The starting design is a 71-residue, three-helix minibinder that lays its first helix across a largely helical face of its target, NinB protein.

Target: MCGAMQNVTSVKPGGHGHHQLLRRLKNGTGEQEMKQTFLLRNEAIRNNAIDAILSLPIDDKSPHEVHVKEPKRSKAQNDRMWPMLNDVSRQVLWHGQRLAPEDWKDLFTALWLKTKKLKQRSVPGIDGGVVMLGVRTSKMRKASMTELIEIMFWFGSERNVRWSDDSRREYEWSQRKGRAA

Starting binder: SNSEVYELIIKGFVTIMNFESSFSKEEKEKFLKKLKEYRKEVKENENNPKYKKIIKDLLKELDYLIKEGEQ

Co-folded model of the target and the binder:
């Protein structure tokens, strides 16, 4: 009998290594979901993953899948804005127009600069105008992101925005004690 | 405290943003009322040593928009 070959998918960067395990489920009455996750922090865990694969039954009619992938990354600071930007984009018109979340980001960061008495950056345009540059939020400190979230929350709440669960989680993050964290 | 004054500055500028983006008479009247309420609170903090300059600018914008909104 020719054996089937299994393809290995790409490996992705690490994440929360100790929180996920595939649970081996088996019973005699029906289908079982077998879900095991190994975060390969050391050789012992690698060997446990190999042993788990070797213990899986081979079944041409109902084969198991093996997935190799990188865990999800921790949330970056700039990612914290997007749930609220999406909520505002869906629910608020700006001067009668629907704006993309990226446009709302530029509006809110411009307001944030105003509250800090910082000038919005500008450069000469190719054809002789002035081009206003956006704020890069990927390098923003936690305290500044907290201020941005407060701006977005207050604006949207004054416009009766219904906040998604993701937006509420980011707002709660911004309100924790020691806002400098 | 300075953090409470900064929060008030945020609310003032957000309300300006809401007023300037309003389309209906009902919306403009709603946010005109809020402009006046925040103008009062911002004025009460005009001598805050950390925020004196931005409060002065905010009061100028509030006064201009309140005058414009009242025709």
């Amino acid at each position: 009998m020719c054996g089937a070959m299994q393809n290995v998918t790409s490996v992705k960067p690490g994440g929360h290594g100790h929180h996920q395990l595939l649970r081996r489920l088996k019973n005699g009455t029906g289908e079982q979901e077998m879900k095991q996750t190994f975060l390969l922090r050391n050789e012992a865990i690698r060997n446990n993953a190999i042993d788990a694969i070797l213990s899986l039954p081979i079944d041409d009619k109902s084969p198991h899948e093996v997935h190799v992938k990188e865990p999800k990354r921790s949330k970056a600071q700039n990612d914290r804005m997007w749930p609220m930007l999406n909520d505002v984009s869906r629910q608020v018109l700006w001067h009668g127009q629907r704006l993309a979340p990226e446009d709302w980001k530029d509006l809110f960061t411009a307001l944030w600069l105003k509250t800090k008495k910082l000038k919005q950056r500008s450069v000469p345009g190719i054809d002789g105008g002035v081009v206003m540059l956006g704020v890069r939020t990927s390098k923003m400190r936690k305290a500044s992101m907290t201020e941005l979230i407060e701006i977005m929350f207050w604006f949207g709440s004054e416009r009766n925005v219904r906040w998604s669960d993701d937006s509420r989680r980011e707002y709660e993050w911004s309100q924790r004690k020691g806002r400098a964290a | 405290s300075n953090s409470e004054v900064y929060e008030l500055i945020i609310k003032g500028f957000v309300t300006i943003m809401n007023f300037e983006s309003s389309f209906s008479k009902e919306e403009k009247e709603k946010f005109l009322k809020k402009l006046k309420e925040y103008r009062k609170e911002v004025k009460e903090n005009e001598n805050n040593p950390k925020y004196k300059k931005i409060i002065k600018d905010l009061l100028k914008e509030l006064d201009y928009l309140i005058k414009e909104g009242e025709q």

Every structure here is computed, and every binding outcome is inferred from those structures rather than measured.

On helix 1, the binder's Phe13, Val14 and Met17 meet a hydrophobic patch that includes the target's Trp94, Phe108, Leu111, Trp154 and Phe155. Helix 2 forms salt bridges with target Glu158 and Arg159, and helix 3 with target Lys114 and Lys117. Throughout, residues numbered above 71 are the target's, and the rest are the binder's.

The first round makes N18V on helix 1, where Asn18 rests against Phe155 and hydrogen-bonds to Arg159. The edit is predicted to render the binder more potent than the starting design. Val18 gives up the hydrogen bond and lies against Phe155 and Glu158, suggesting that a compact nonpolar group suits this edge of the patch. N18V is carried forward.

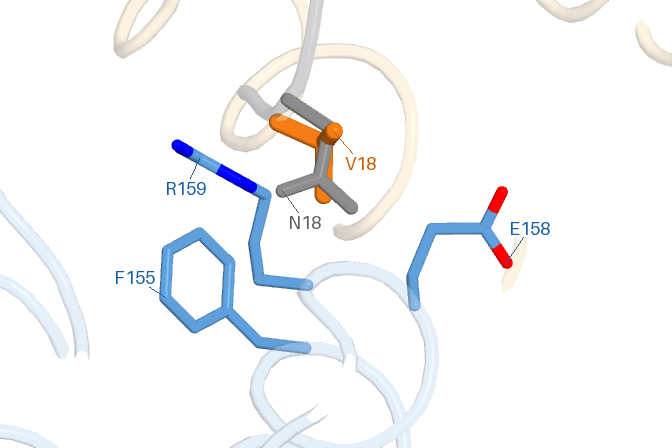
N18V beside target Phe155, Glu158 and Arg159, with the old side chain gray, the new one orange and target residues blue. These views use one predicted model apiece and draw its polar contacts as dashes; a bond that most other predictions lack is treated as absent in the text.

Next, I10E replaces a helix 1 isoleucine that touches Thr115. The binder with I10E is a much weaker predicted hit than the running best. No reliable pose emerges, perhaps because the carboxylate would sit near the acidic Glu147 and Glu150.

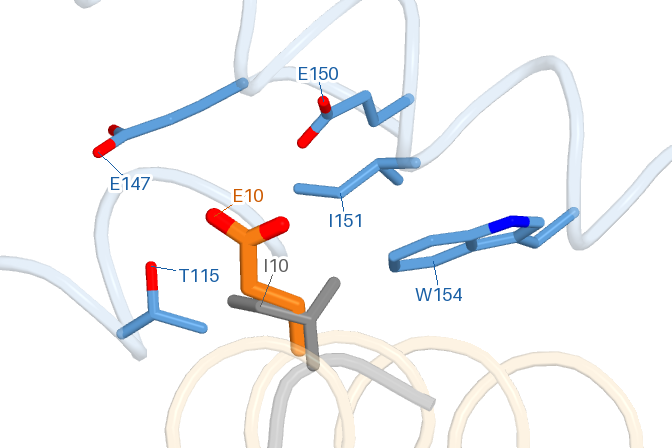
I10E overlaid on the earlier pose, near target Thr115, Glu147 and Glu150.

I10F offers Thr115 an aromatic ring in place of the same isoleucine. Put simply, it is expected to make the binder stick far less tightly. The model cannot place this variant confidently; a rigid ring may be too bulky here, however hydrophobic.

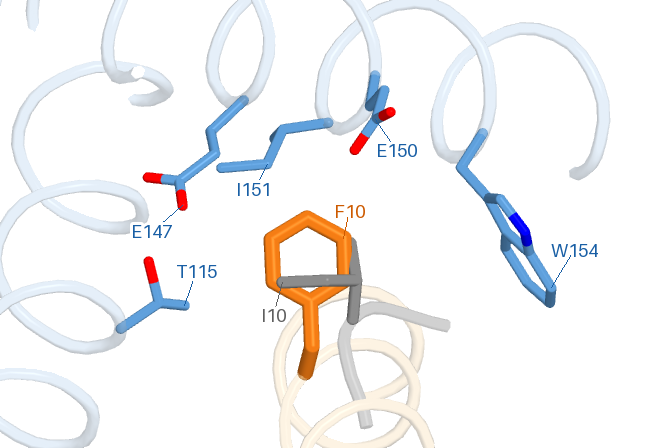
I10F with target Thr115, Ile151 and Trp154.

S21E alters the loop after helix 1, where Ser21 touches Trp94 and Phe155 and hydrogen-bonds to Arg159. When it is introduced into the running best, predicted binding is greatly weakened. There is no dependable pose. Although glutamate could in principle pair with Arg159, it may not fit where serine does.

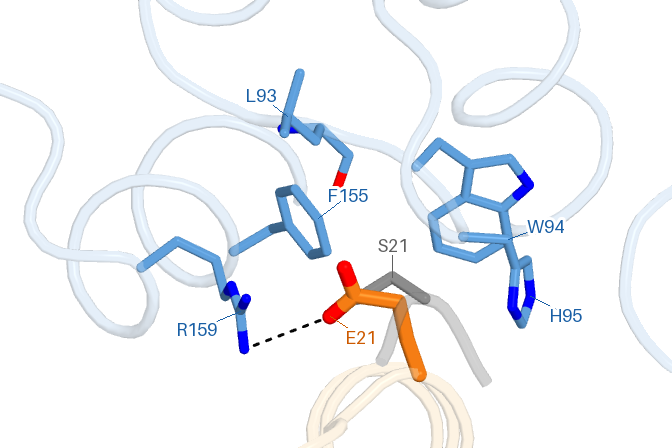
S21E with target Trp94, Phe155 and Arg159.

I54V trims a helix 3 side chain that contacts Leu118 in the running best. By prediction, this renders the binder far more potent. Val54 sits against Thr115, while the binder's Tyr6 trades its hydrogen bond to Glu147 for one to Thr115 and also touches Lys116. Losing one carbon may let both helices settle better around Thr115. I54V is kept.

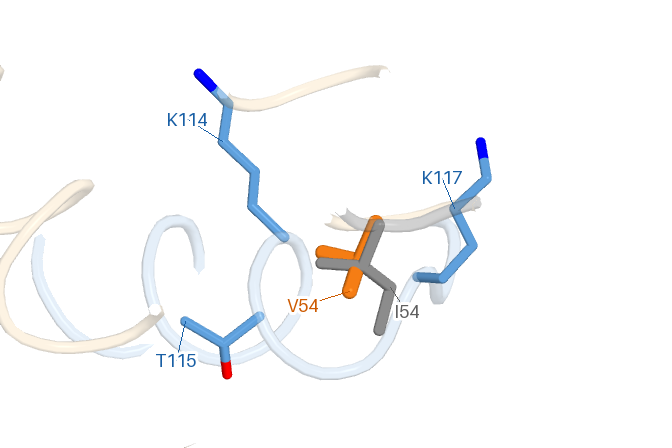
I54V near target Lys114, Thr115 and Lys117, with the old binder overlaid on the new pose.

Y6R/I10M changes two helix 1 residues: Tyr6, which hydrogen-bonds to Thr115 and touches Lys116 and Glu147, and Ile10, now against Ile151. The resulting binder is a stronger computed hit than the running best. Arg6 hydrogen-bonds to the side chain and backbone of Thr115 and forms a salt bridge with Glu147, despite the like charge of nearby Lys116. Met10 spans Thr115, Glu147 and Trp154. Charge pairing and flexible packing could each contribute, and both edits are carried forward.

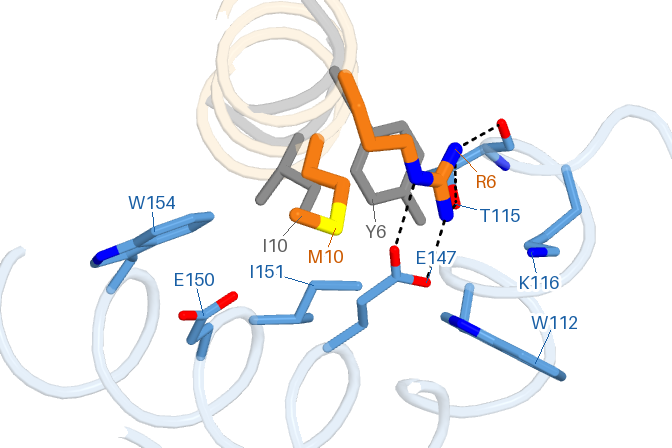
Y6R/I10M with target Thr115, Lys116, Glu147 and Trp154.

V18W enlarges the valine that lies against Phe155 and Glu158. In short, the binder is predicted to stick much less tightly. No trustworthy pose results, and a site that accepts asparagine or valine probably lacks room for an indole.

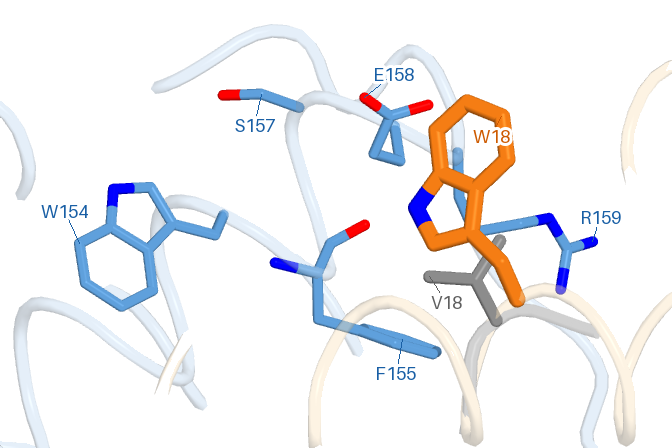
V18W overlaid on the earlier pose, near target Phe155, Glu158 and Arg159.

M10R/F23E puts charges in place of Met10, which touches Thr115, Glu147 and Trp154, and loop residue Phe23, which has no steady partner. With this pair in the running best, modelled binding is sharply weakened. Arg10 pairs with Glu150 and Glu23 hydrogen-bonds to the backbone of His95 and Gly96, but the pose shifts and Arg6 loses Thr115. The new polar contacts apparently do not repay the disturbance.

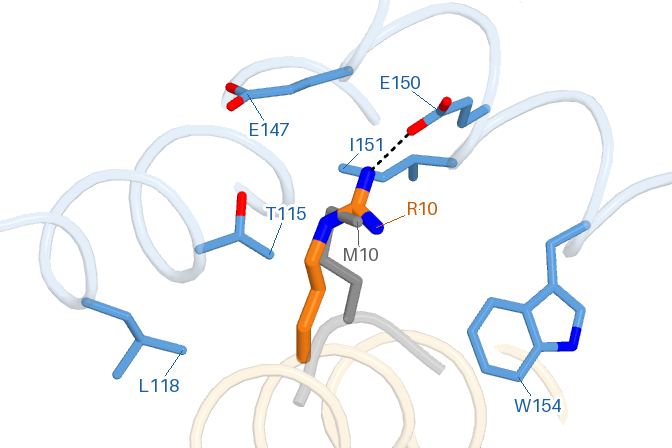
M10R with target Thr115, Glu147, Glu150 and Trp154.

S21I puts a branched hydrocarbon where serine touches Trp94 and Phe155 and hydrogen-bonds to Arg159. It is expected to render the binder far less potent than the running best. Ile21 touches all three and His95, but the hydrogen bond is gone, and Arg6 lets go of Thr115. Together with S21E, this suggests a need for serine's small size, its hydroxyl, or both.

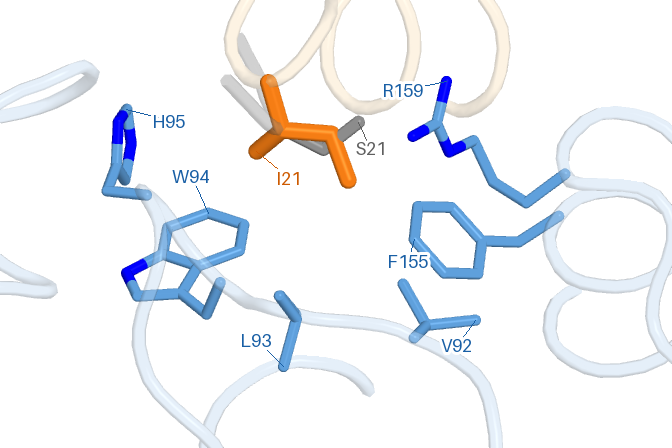
S21I with target Trp94, His95, Phe155 and Arg159.

F31W/E61D edits Phe31 on helix 2, which only grazes Glu158, and Glu61 on helix 3, which forms a salt bridge with Lys114. This binder is a far weaker predicted hit than the running best. Trp31 leans on Glu158, while the shorter Asp61 hardly reaches Lys114. The lost salt bridge is a plausible cause, though the tryptophan may share the blame.

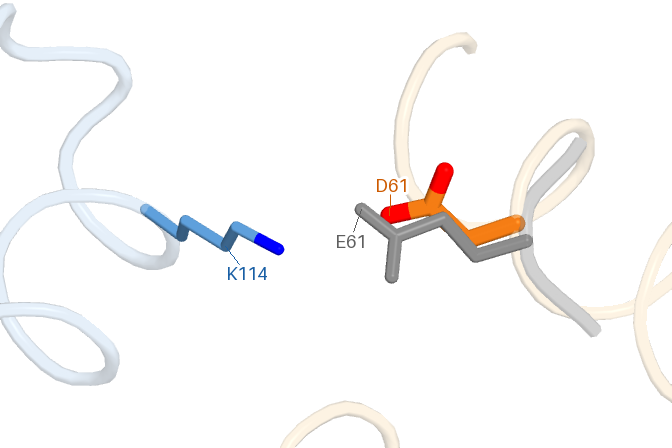
E61D with target Lys114.

M10K/S22A replaces the methionine on Thr115, Glu147 and Trp154, and a loop serine that brushes His95 and Gly96. Put simply, the pair makes the modelled binder stick far less tightly. Lys10 keeps Thr115 and Trp154 and pairs with Glu150, and Ala22 just reaches Arg159. Meanwhile the binder's Ile9 loses Thr115, and its Lys53 and Asp57 lose Lys117, losses that may outweigh the new salt bridge.

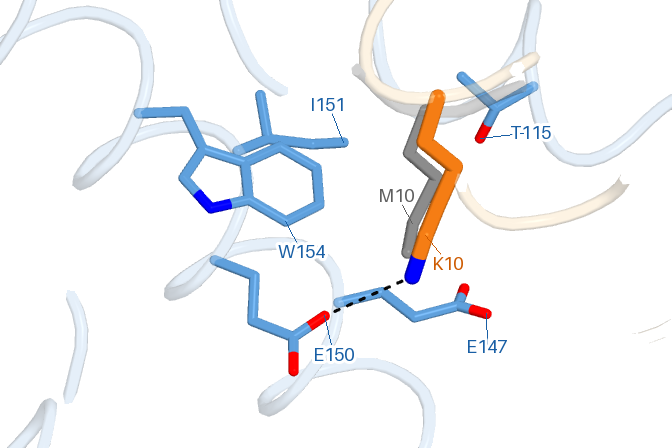
M10K with target Thr115, Glu150 and Trp154.

E7I/K11F makes two charged helix 1 residues hydrophobic; both lie against Trp154. When these edits enter the running best, computed binding falls steeply. Without a confident pose, there are no contacts to explain the result or single out either edit.

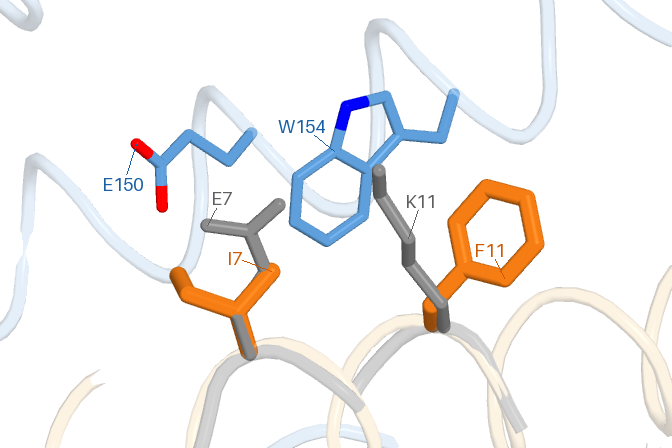
E7I/K11F overlaid on the earlier pose, near target Glu150 and Trp154.

M10R/E20Q changes Met10, still on Thr115, Glu147 and Trp154, and Glu20, whose backbone hydrogen-bonds to His95 from the end of helix 1. The pair is predicted to leave the binder much less potent, and its placement is uncertain. Every variant with a charge at position 10 has fared poorly, which casts suspicion on Arg10 without clearing Gln20.

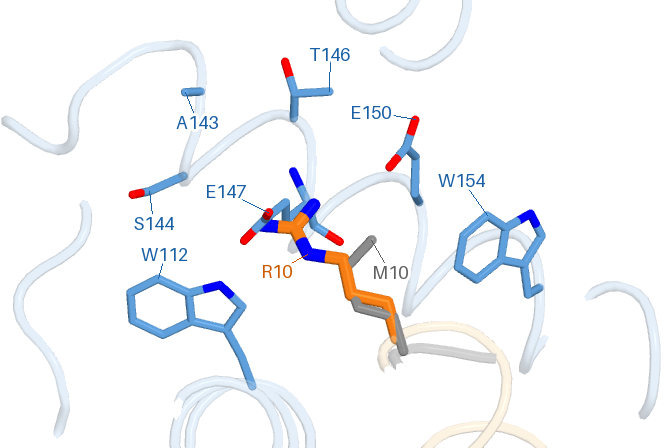
M10R overlaid on the earlier pose, near target Glu147, Glu150 and Trp154.

R6T/K34H replaces Arg6, which engages Thr115, Lys116 and Glu147, and Lys34 on helix 2, which pairs with Glu158. The binder with both is expected to be a much weaker hit than the running best. It finds no convincing pose. Shorter, largely neutral side chains probably forfeit both salt bridges, though their effects cannot be separated.

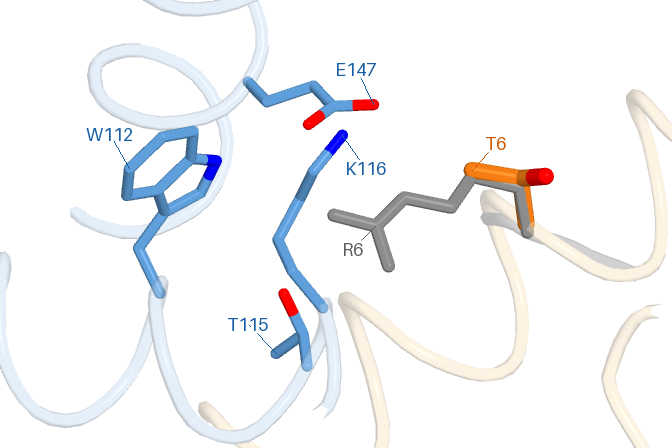
R6T overlaid on the earlier pose, near target Thr115, Lys116 and Glu147.

S22F puts a ring at the loop position that skims His95 and Gly96. In plain terms, the binder is predicted to stick about as before. Phe22 rests on Arg159, and the binder's Val18, Phe23 and Phe31 gain contacts too, so more contact does not by itself mean a better design. The edit is not kept.

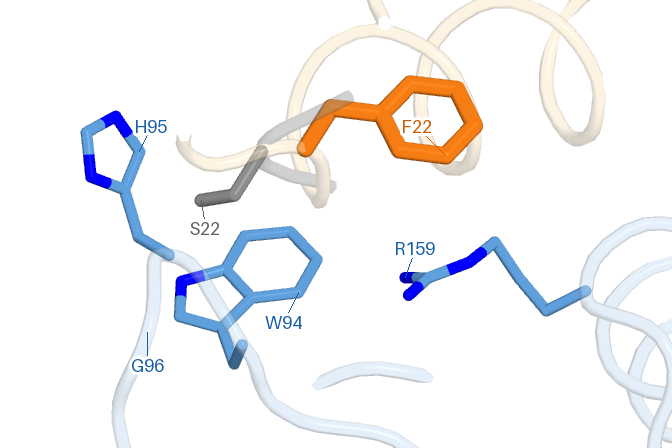
S22F with target His95, Gly96 and Arg159.

The best design overall carries Y6R/I10M/N18V/I54V. It has a confidently modelled interface and is predicted to bind far better than the start.

Final binder: SNSEVRELIMKGFVTIMVFESSFSKEEKEKFLKKLKEYRKEVKENENNPKYKKVIKDLLKELDYLIKEGEQ

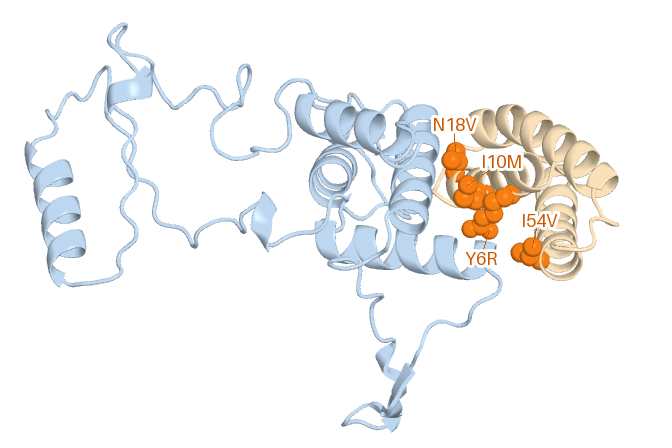
The final complex, with the target pale blue, the binder pale orange and the side chains of Y6R/I10M/N18V/I54V as orange spheres.

Against NinB, the predictions favor a binder that keeps Phe13, Val14 and Met17 on the hydrophobic patch, though these three were never varied. Around them, they favor compact valines at binder positions 18 and 54, serine at 21 to hydrogen-bond with target Arg159, and arginine at 6 together with flexible, uncharged methionine at 10 to engage target Thr115 and Glu147. The favored design also retains salt bridges from its Lys34, Asp57 and Glu61 to target Glu158, Lys117 and Lys114, respectively.

The predictions disfavor large rings at 10 and 18, larger replacements for Ser21, and probably any charge at 10. On the less certain evidence of paired edits, they also argue against shortening the salt-bridging side chains or making both 7 and 11 hydrophobic. A new contact seems a poor trade whenever it loosens the hold on target Thr115.